Substitutions in an antibody Fv modelled against a Lolliginicoccus nuclear transport factor 2 family protein

Target sequence, possibly one domain of the protein: MDTSRSANRLPELRGTGVPAVAGDDAIAVVRAFLAALERGDVEAASRGLHPEVELRIVPFRPIEGIAPVLRQLRKAASLISSMDITIHSIAANGETVLTERTHRIALLGSIELEFWMCGTFELADGSIAVWRDRFDLAEMTASMIRGVGTALSRLQIEQSPRR

Starting Fv: VH: QVQLVQSGSELKKPGASVKVSCKASEYTFDDYLMNWVKQAPGQGFEWMGWIFPGTGKLTYAQGFTGRFVFSLDTSVSTAYLQISSLKAEDTATYYCANSSQNRIIYWGQGTTVTVSS VL: DVVMTQTPPSLPVNPGEPASISCRSSQSPLHSRSRIYHHWYLQKPGQSPQLLIYKVSNRASGVPDRFSGSGSGTDFTLKISWVEAEDVGVYFCSQSRNGRSTFGGGTKLEIK

This is the structural model for those sequences.
Amino acid sequence: MDTSRSANRLPELRGTGVPAVAGDDAIAVVRAFLAALERGDVEAASRGLHPEVELRIVPFRPIEGIAPVLRQLRKAASLISSMDITIHSIAANGETVLTERTHRIALLGSIELEFWMCGTFELADGSIAVWRDRFDLAEMTASMIRGVGTALSRLQIEQSPRR
Amino acid sequence: QVQLVQSGSELKKPGASVKVSCKASEYTFDDYLMNWVKQAPGQGFEWMGWIFPGTGKLTYAQGFTGRFVFSLDTSVSTAYLQISSLKAEDTATYYCANSSQNRIIYWGQGTTVTVSS
Amino acid sequence: DVVMTQTPPSLPVNPGEPASISCRSSQSPLHSRSRIYHHWYLQKPGQSPQLLIYKVSNRASGVPDRFSGSGSGTDFTLKISWVEAEDVGVYFCSQSRNGRSTFGGGTKLEIK
């Protein structure tokens, strides 16, 4: 009678992550990649990436090739104190995986950001060949301003001037 | 000057095995795909697949998923193609070629494998 | 897999005259941002292939201005505005998507 718990399970994966994958396998690859990003494990994340991977954060120019993509991930990891990724929805159409996510990030130990995004992943040869994320730029800017403002307010409370 | 230097041509009997080497120099071996390409006599090129030294990932083109094995020795920047259970239709020149940004850039000189009874 | 159909298979040309080679792919080599990974290679007699044109129209280093590439969708063309003796060889079109390459059957360019 209770089918609600089974609704969150992915079907059993087939294959070993080398040939073209079915939709269930594609979702599993993307989930593992996002989990690696969440824990800051760039090496584990790299194992999910195709050597010809293209990273695009709209509207910026894409980054082509796994080497420059990993350089960007390592730079980001050096700035991020913690990350939490909530996947609201994830679905596959063949080798294309669509996601709706919220990222909660602490930058430099004190600046807290939260932003909503949609991302498209295209797989090739069992790995992520296209990683395309879309943010609302106005929302991201507002989140940055609030994060800085909150951090400054904490400093001002601690160091309130007397005159 | 990028160089891909392949091992010498070989004459083999049906059912034997061959291992072709491809030594790379003058570029970062781990940053480029290493492809293998077959050119049968009088024919065009047939892409066989790639291996990526940076992660060890590989893929084979359809038709090359059985008797063909790609491998690496990254300590000497060398890629290998092994063909087992050789058949007459395996007679060809085999090229290694590096690629990046979805194009092949440099080709080795080719290794001719001749399979005859 | 993507099939590349190349015409003509043989192209005898007088020196100084133009030449044109056509390549049709069974699927567009278009990537996610309108990038088209279609390329041309030249294999001169007794040599391994060398990259001539990449991403439809970009000349590789050292390739003379008389070589040009064009095309869109599934149809691509290599043009030589005037043929010289050193241009003899077999020309191959190619496409790549996610590192997977396929090649045309080749066009043998010969001096008449």

Numbering runs sequentially along each chain, without an antibody scheme. Binder residues are marked VH or VL, and unmarked residues belong to the target. All structures and binding outcomes here were computed, not measured.

The site was an acidic surface of loops and strands flanked by helices. In the starting model, VH Leu33, Trp50 and Phe52 covered the loop from His50 to Glu52, with VH Phe52 also reaching helical Ile66. VH Lys57 hydrogen-bonded to the Arg47 backbone and Ser127, while the backbones of VH Gln101 and Asn102 bonded to Glu52. VL Ser32, Arg35 and Tyr37 faced Glu54 and Glu64, and VL Arg100 paired with Asp125. Each variant was built on and compared with the template, the best design up to that point.

The variant carrying VH F52I and VH Q101K was predicted to bind far less strongly than the starting design. The model could not place it reliably, so its contacts were unknown. Isoleucine removed the CDR-H2 ring that lay against Pro51 and Ile66, while lysine added positive charge in CDR-H3 beside Glu52. Either could have been responsible.

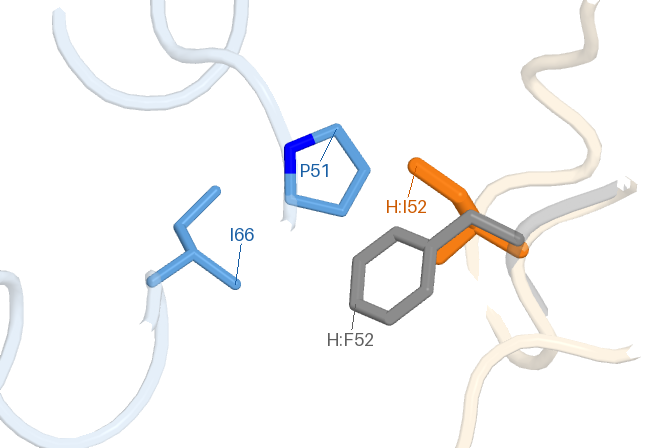
VH F52I near Pro51 and Ile66, with the variant laid onto the earlier pose, the old side chain gray, the new one orange and target residues blue. These views use one predicted model apiece and draw its polar contacts as dashes; some don't hold up in repeat predictions, and the text doesn't count them.

Against the template, VH S100R with VL R100G was predicted to be stronger. In CDR-H3, the new arginine only grazed Glu52, as serine had, and in CDR-L3 glycine gave up the salt bridge to Asp125. The Fv repositioned, however: VL Ser32 exchanged Glu54 for Glu122 and Arg132, and VL Arg33 bonded to the Glu52 backbone. The benefit may have come from this new seating of CDR-L1, though neither substitution could be credited alone. Both entered the template.

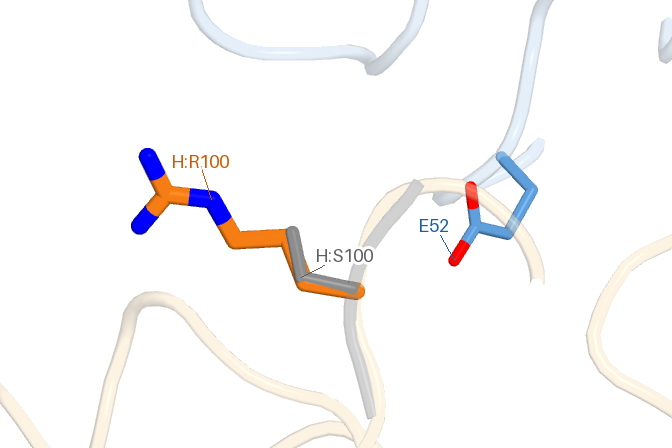
VH S100R beside Glu52, with the old binder laid onto the new pose.

For VH G54R, the model indicated impaired binding. This CDR-H2 glycine had made no lasting contact, and arginine merely brushed Ala67. The Fv moved, losing the bonds from VH Thr59 to Asp125 and from VL Arg33 to Glu52. A long side chain here apparently disturbed the fit while adding little.

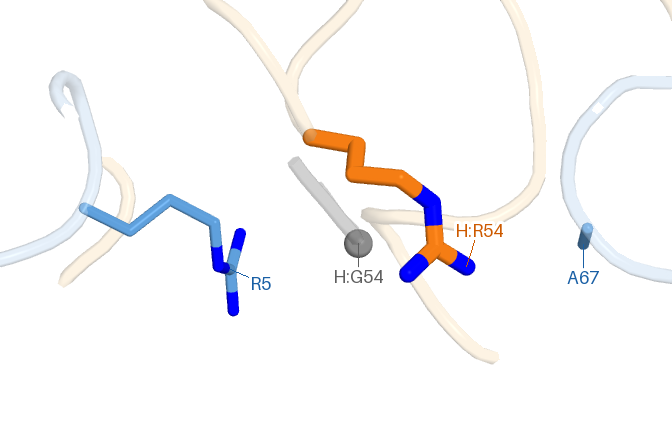
VH G54R with the target's Arg5 and Ala67.

The VL R97A variant was expected to bind much less strongly. Neither side chain at this CDR-L3 position held onto the target, yet the Fv shifted. VL Arg35 gained a salt bridge to Glu54, but VH Lys57 lost the Leu49 backbone, VH Thr59 lost Asp125 and VL Ser32 left Glu122. The arginine may have supported the loops or supplied useful charge near an acidic surface.

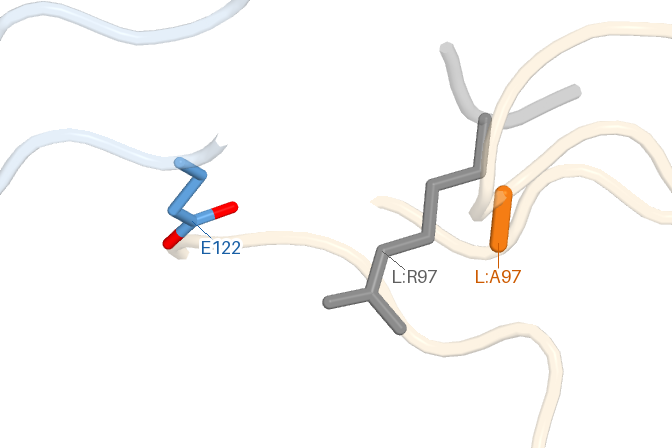
VL R97A with the target's Glu122.

Compared with the template, VH Q101E came out stronger in the prediction. Glutamate kept the backbone hydrogen bond to Glu52 but brought negative charge near Glu64, which would ordinarily be unfavorable. The Fv also moved, and VL Ser32 lost its packing against Glu122. These contacts did not explain the gain. The substitution was carried forward.

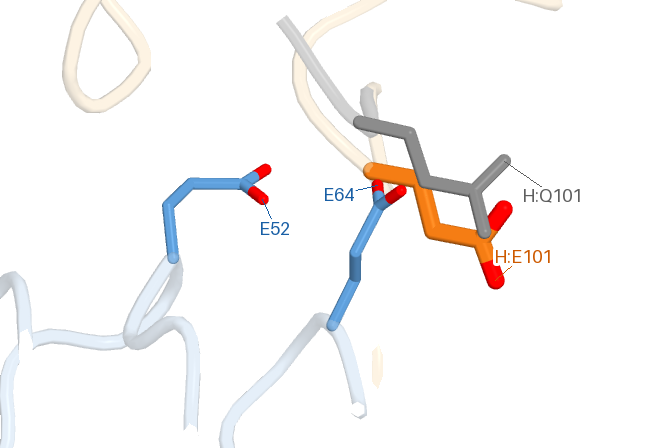
VH Q101E with Glu52 and Glu64.

Modelling VH F52N gave severely impaired binding, and no trustworthy placement emerged. Phenylalanine had spanned Pro51 and Ile66, a nonpolar patch poorly suited to a small amide. Together with the earlier isoleucine variant, this suggested a need for the broad aromatic face, although only asparagine was tested alone.

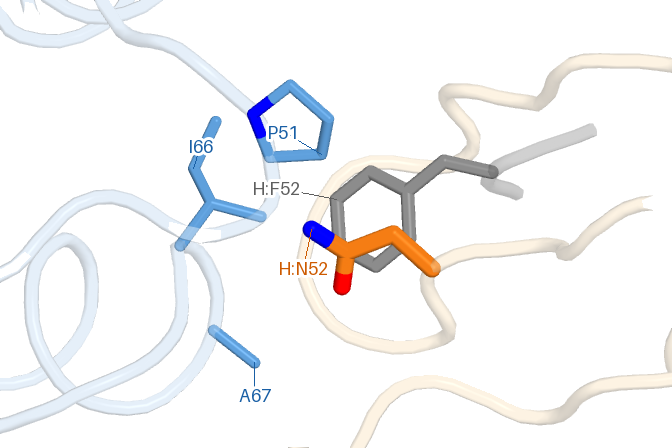
VH F52N with Pro51, Ile66 and Ala67.

The VH G54R variant, rebuilt on the template containing VH Glu101, was predicted to bind less strongly. Where glycine had stood clear, arginine skimmed Ile66 and Ala67. As the Fv moved, VH Lys57 lost the Leu49 backbone, VL Ser32 lost Arg132 and VL Arg33 left Val130. In both backgrounds, this substitution cost contacts far from its own position.

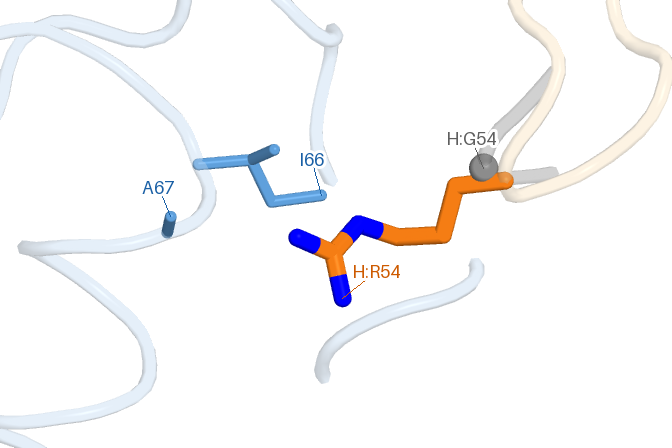
VH G54R near Ile66 and Ala67, with the old binder laid onto the new pose.

Set against the template, VH E101R with VL Y37R was predicted to be far weaker, and its position on the target was uncertain. VH Glu101 had bonded to Glu52 through its backbone, and VL Tyr37 had bonded to and rested against Glu64. Arginines might seem natural partners for these glutamates, but long cations so close together may have crowded or repelled each other. Their separate effects were unresolved.

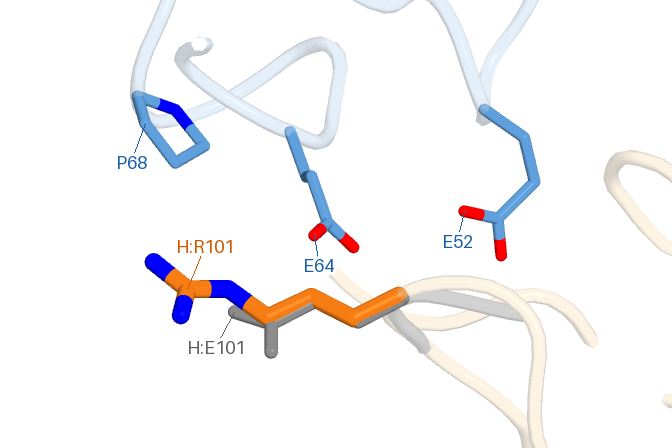
VH E101R near Glu52, Glu64 and Pro68, with the variant laid onto the earlier pose.

For VL R35Y, the model reported improved binding. The CDR-L1 arginine had formed a salt bridge with Glu64. Tyrosine gave that up but lay against both Pro62 and Glu64, and VH Glu101 now also packed against Glu64. Aromatic rings sit well on proline, and that fit plausibly outweighed an ion pair competing with water. Tyrosine joined the template.

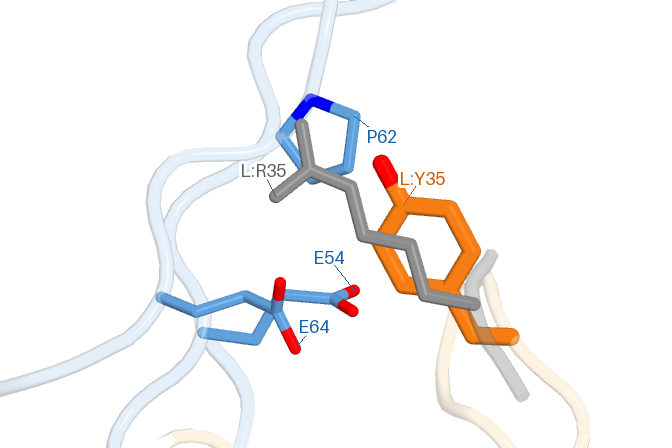
VL R35Y with Glu54, Pro62 and Glu64.

The VL G99A variant was expected to bind about as strongly as the template. Glycine in CDR-L3 had grazed Glu52, and alanine lightly met His50 as well. The methyl group seemed to fit without burying enough surface to matter, so glycine stayed.

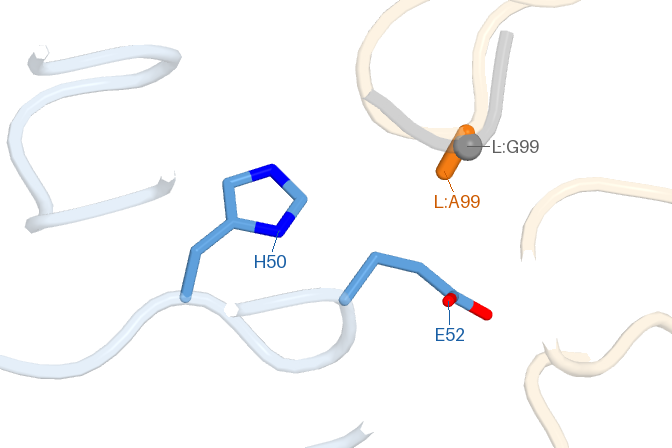
VL G99A with His50 and Glu52.

Relative to the template, VL S34G was computed to be much weaker. This CDR-L1 serine had bonded to Glu54 through both backbone and hydroxyl while resting against Pro62. Glycine kept no stable contact, and the Fv adopted a different orientation. Removing the hydroxyl and loosening the backbone likely released an anchor for the loop.

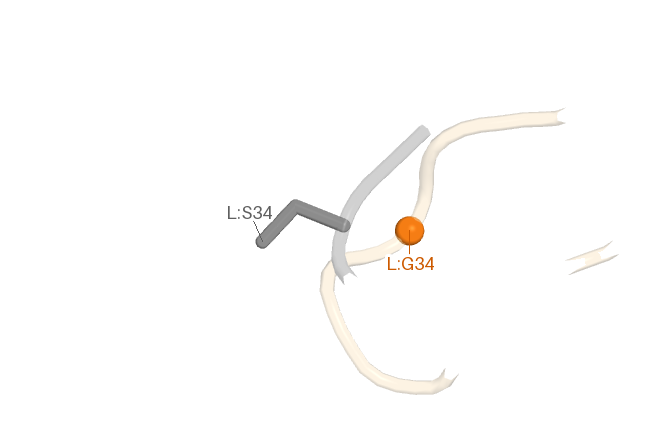
VL S34G, with the old binder laid onto the new pose and no target residue near enough to draw.

The model's verdict on VL N98D was essentially unaltered binding. Despite some movement of the Fv, aspartate sat against Ala124 as asparagine had. The two are nearly identical in shape, so this CDR-L3 contact may have depended more on size than on charge. Asparagine was retained.

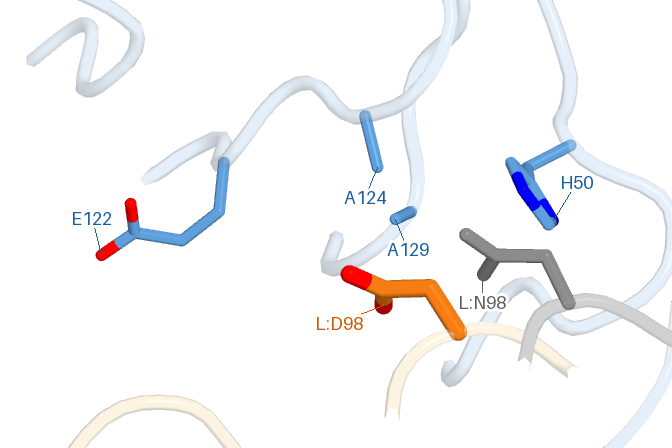
VL N98D with His50, Glu122, Ala124 and Ala129.

The variant combining VL Y37Q and VL N98L was predicted to bind less strongly. Glutamine did not reproduce tyrosine's hydrogen bond to Glu64, and leucine met Ala129 instead of Ala124. The Fv shifted, drawing VH Glu101 away from Glu52 and Glu64. Glutamine may have been too short, but leucine could also have caused the displacement.

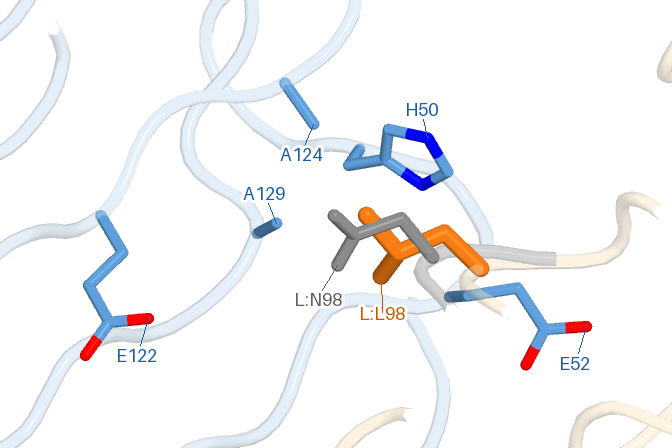
VL N98L with His50, Glu52, Glu122, Ala124 and Ala129.

Next to the template, VH E101N with VL N98R was predicted to be far weaker. Locally, both looked attractive. Asparagine kept the Glu52 bond and Glu64 packing without the charge repulsion, while arginine kept Ala124 and added Ala129, a backbone bond to His50 and a salt bridge to Glu122. However, VL Arg33 lost its bonds to the Glu52 and Ala129 backbones, and VH Asn102 lost its packing against Glu52. The new arginine may have competed with VL Arg33, though neither substitution was tested alone.

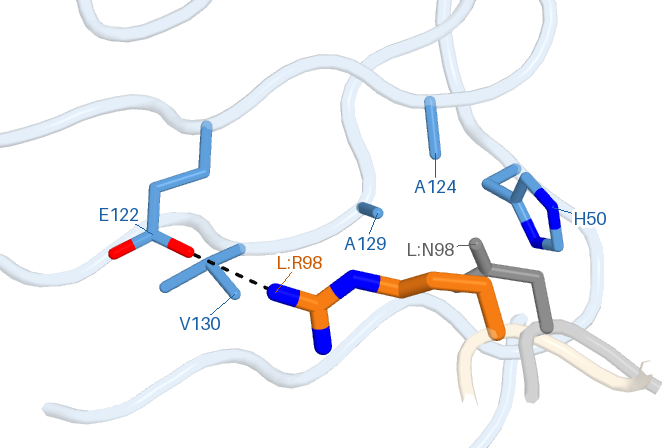
VL N98R with His50, Glu122, Ala124, Ala129 and Val130.

Modelling VH T59N with VH N102I gave greatly impaired binding. In CDR-H2, asparagine preserved threonine's hydrogen bond to Asp125 but not its packing. In CDR-H3, isoleucine touched Glu52, Glu64 and Gly65 but lost the backbone bond to Glu52. The Fv moved, and although VL Tyr37 gained a bond to Glu54, VH Trp50 left His50 and VH Lys57 released the Arg47 and Leu49 backbones. One or both substitutions seemed to have unseated CDR-H2.

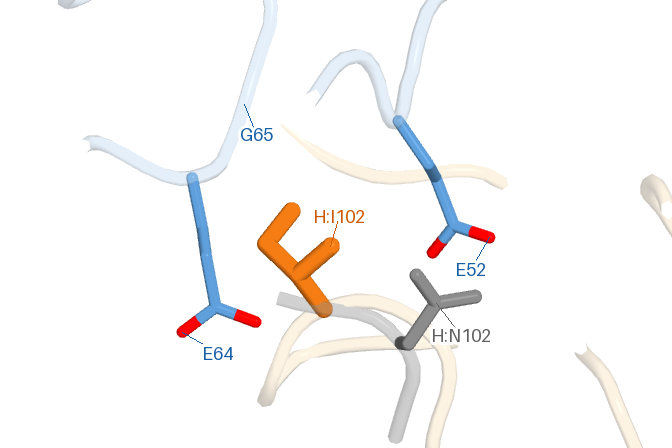
VH N102I with Glu52, Glu64 and Gly65.

The VL Y37A variant was computed to bind less strongly. Alanine could not reach Glu64, and the accompanying shift cost the salt bridge from VL Lys55 to Glu64, along with the packing of VL Tyr35 against Pro62 and VH Asn102 against Glu52. Tested alone, this substitution suggested that tyrosine helped position its neighbors, consistent with the glutamine and arginine variants.

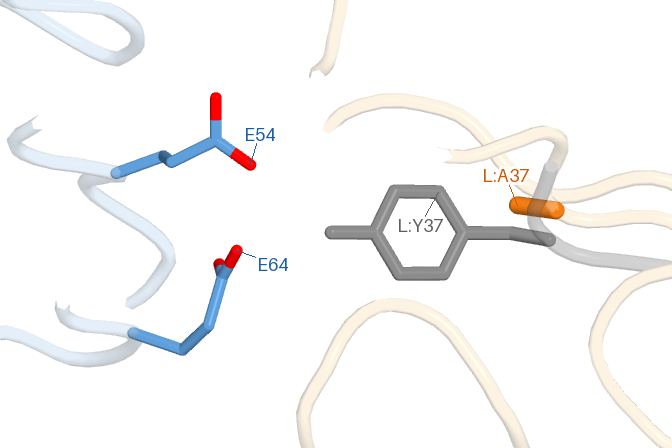
VL Y37A with Glu54 and Glu64.

The best design therefore carried VH S100R, VH Q101E, VL R35Y and VL R100G. It was predicted to bind far better than the starting Fv, through a confidently modelled interface.

Final Fv: VH: QVQLVQSGSELKKPGASVKVSCKASEYTFDDYLMNWVKQAPGQGFEWMGWIFPGTGKLTYAQGFTGRFVFSLDTSVSTAYLQISSLKAEDTATYYCANSRENRIIYWGQGTTVTVSS VL: DVVMTQTPPSLPVNPGEPASISCRSSQSPLHSRSYIYHHWYLQKPGQSPQLLIYKVSNRASGVPDRFSGSGSGTDFTLKISWVEAEDVGVYFCSQSRNGGSTFGGGTKLEIK

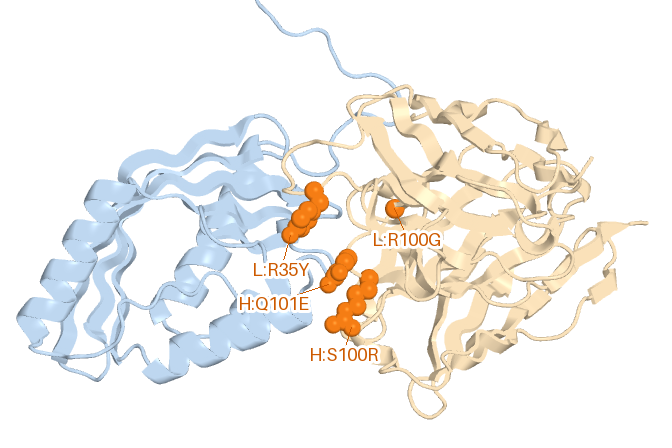
The final complex, with the target pale blue, the binder pale orange and side chains differing from the start as orange spheres.

For this target, the predictions favored aromatic rings over the prolines: VH Phe52 across Pro51 and Ile66, beside VH Trp50, and VL Tyr35 across Pro62 and Glu64. They favored well-placed hydrogen-bond donors for the glutamates, with the small hydroxyl of VL Ser34 at Glu54, the longer reach of VL Tyr37 at Glu64, and the backbones of VH Glu101 and Asn102 at Glu52. Variants predicted to be weaker repeatedly lost bonds made by VH Lys57, VH Thr59 or VL Arg33, so these appeared worth preserving.

The predictions also favored keeping VH Gly54 small and retaining VL Arg97 despite its lack of direct contact, while tolerating alanine at VL 99 and aspartate at VL 98. They argued against trimming the aromatics or VL Ser34, and against adding positive charge simply because the site was acidic. Glutamate was preferred to glutamine at VH 101, and new salt bridges did not rescue variants that lost established hydrogen bonds.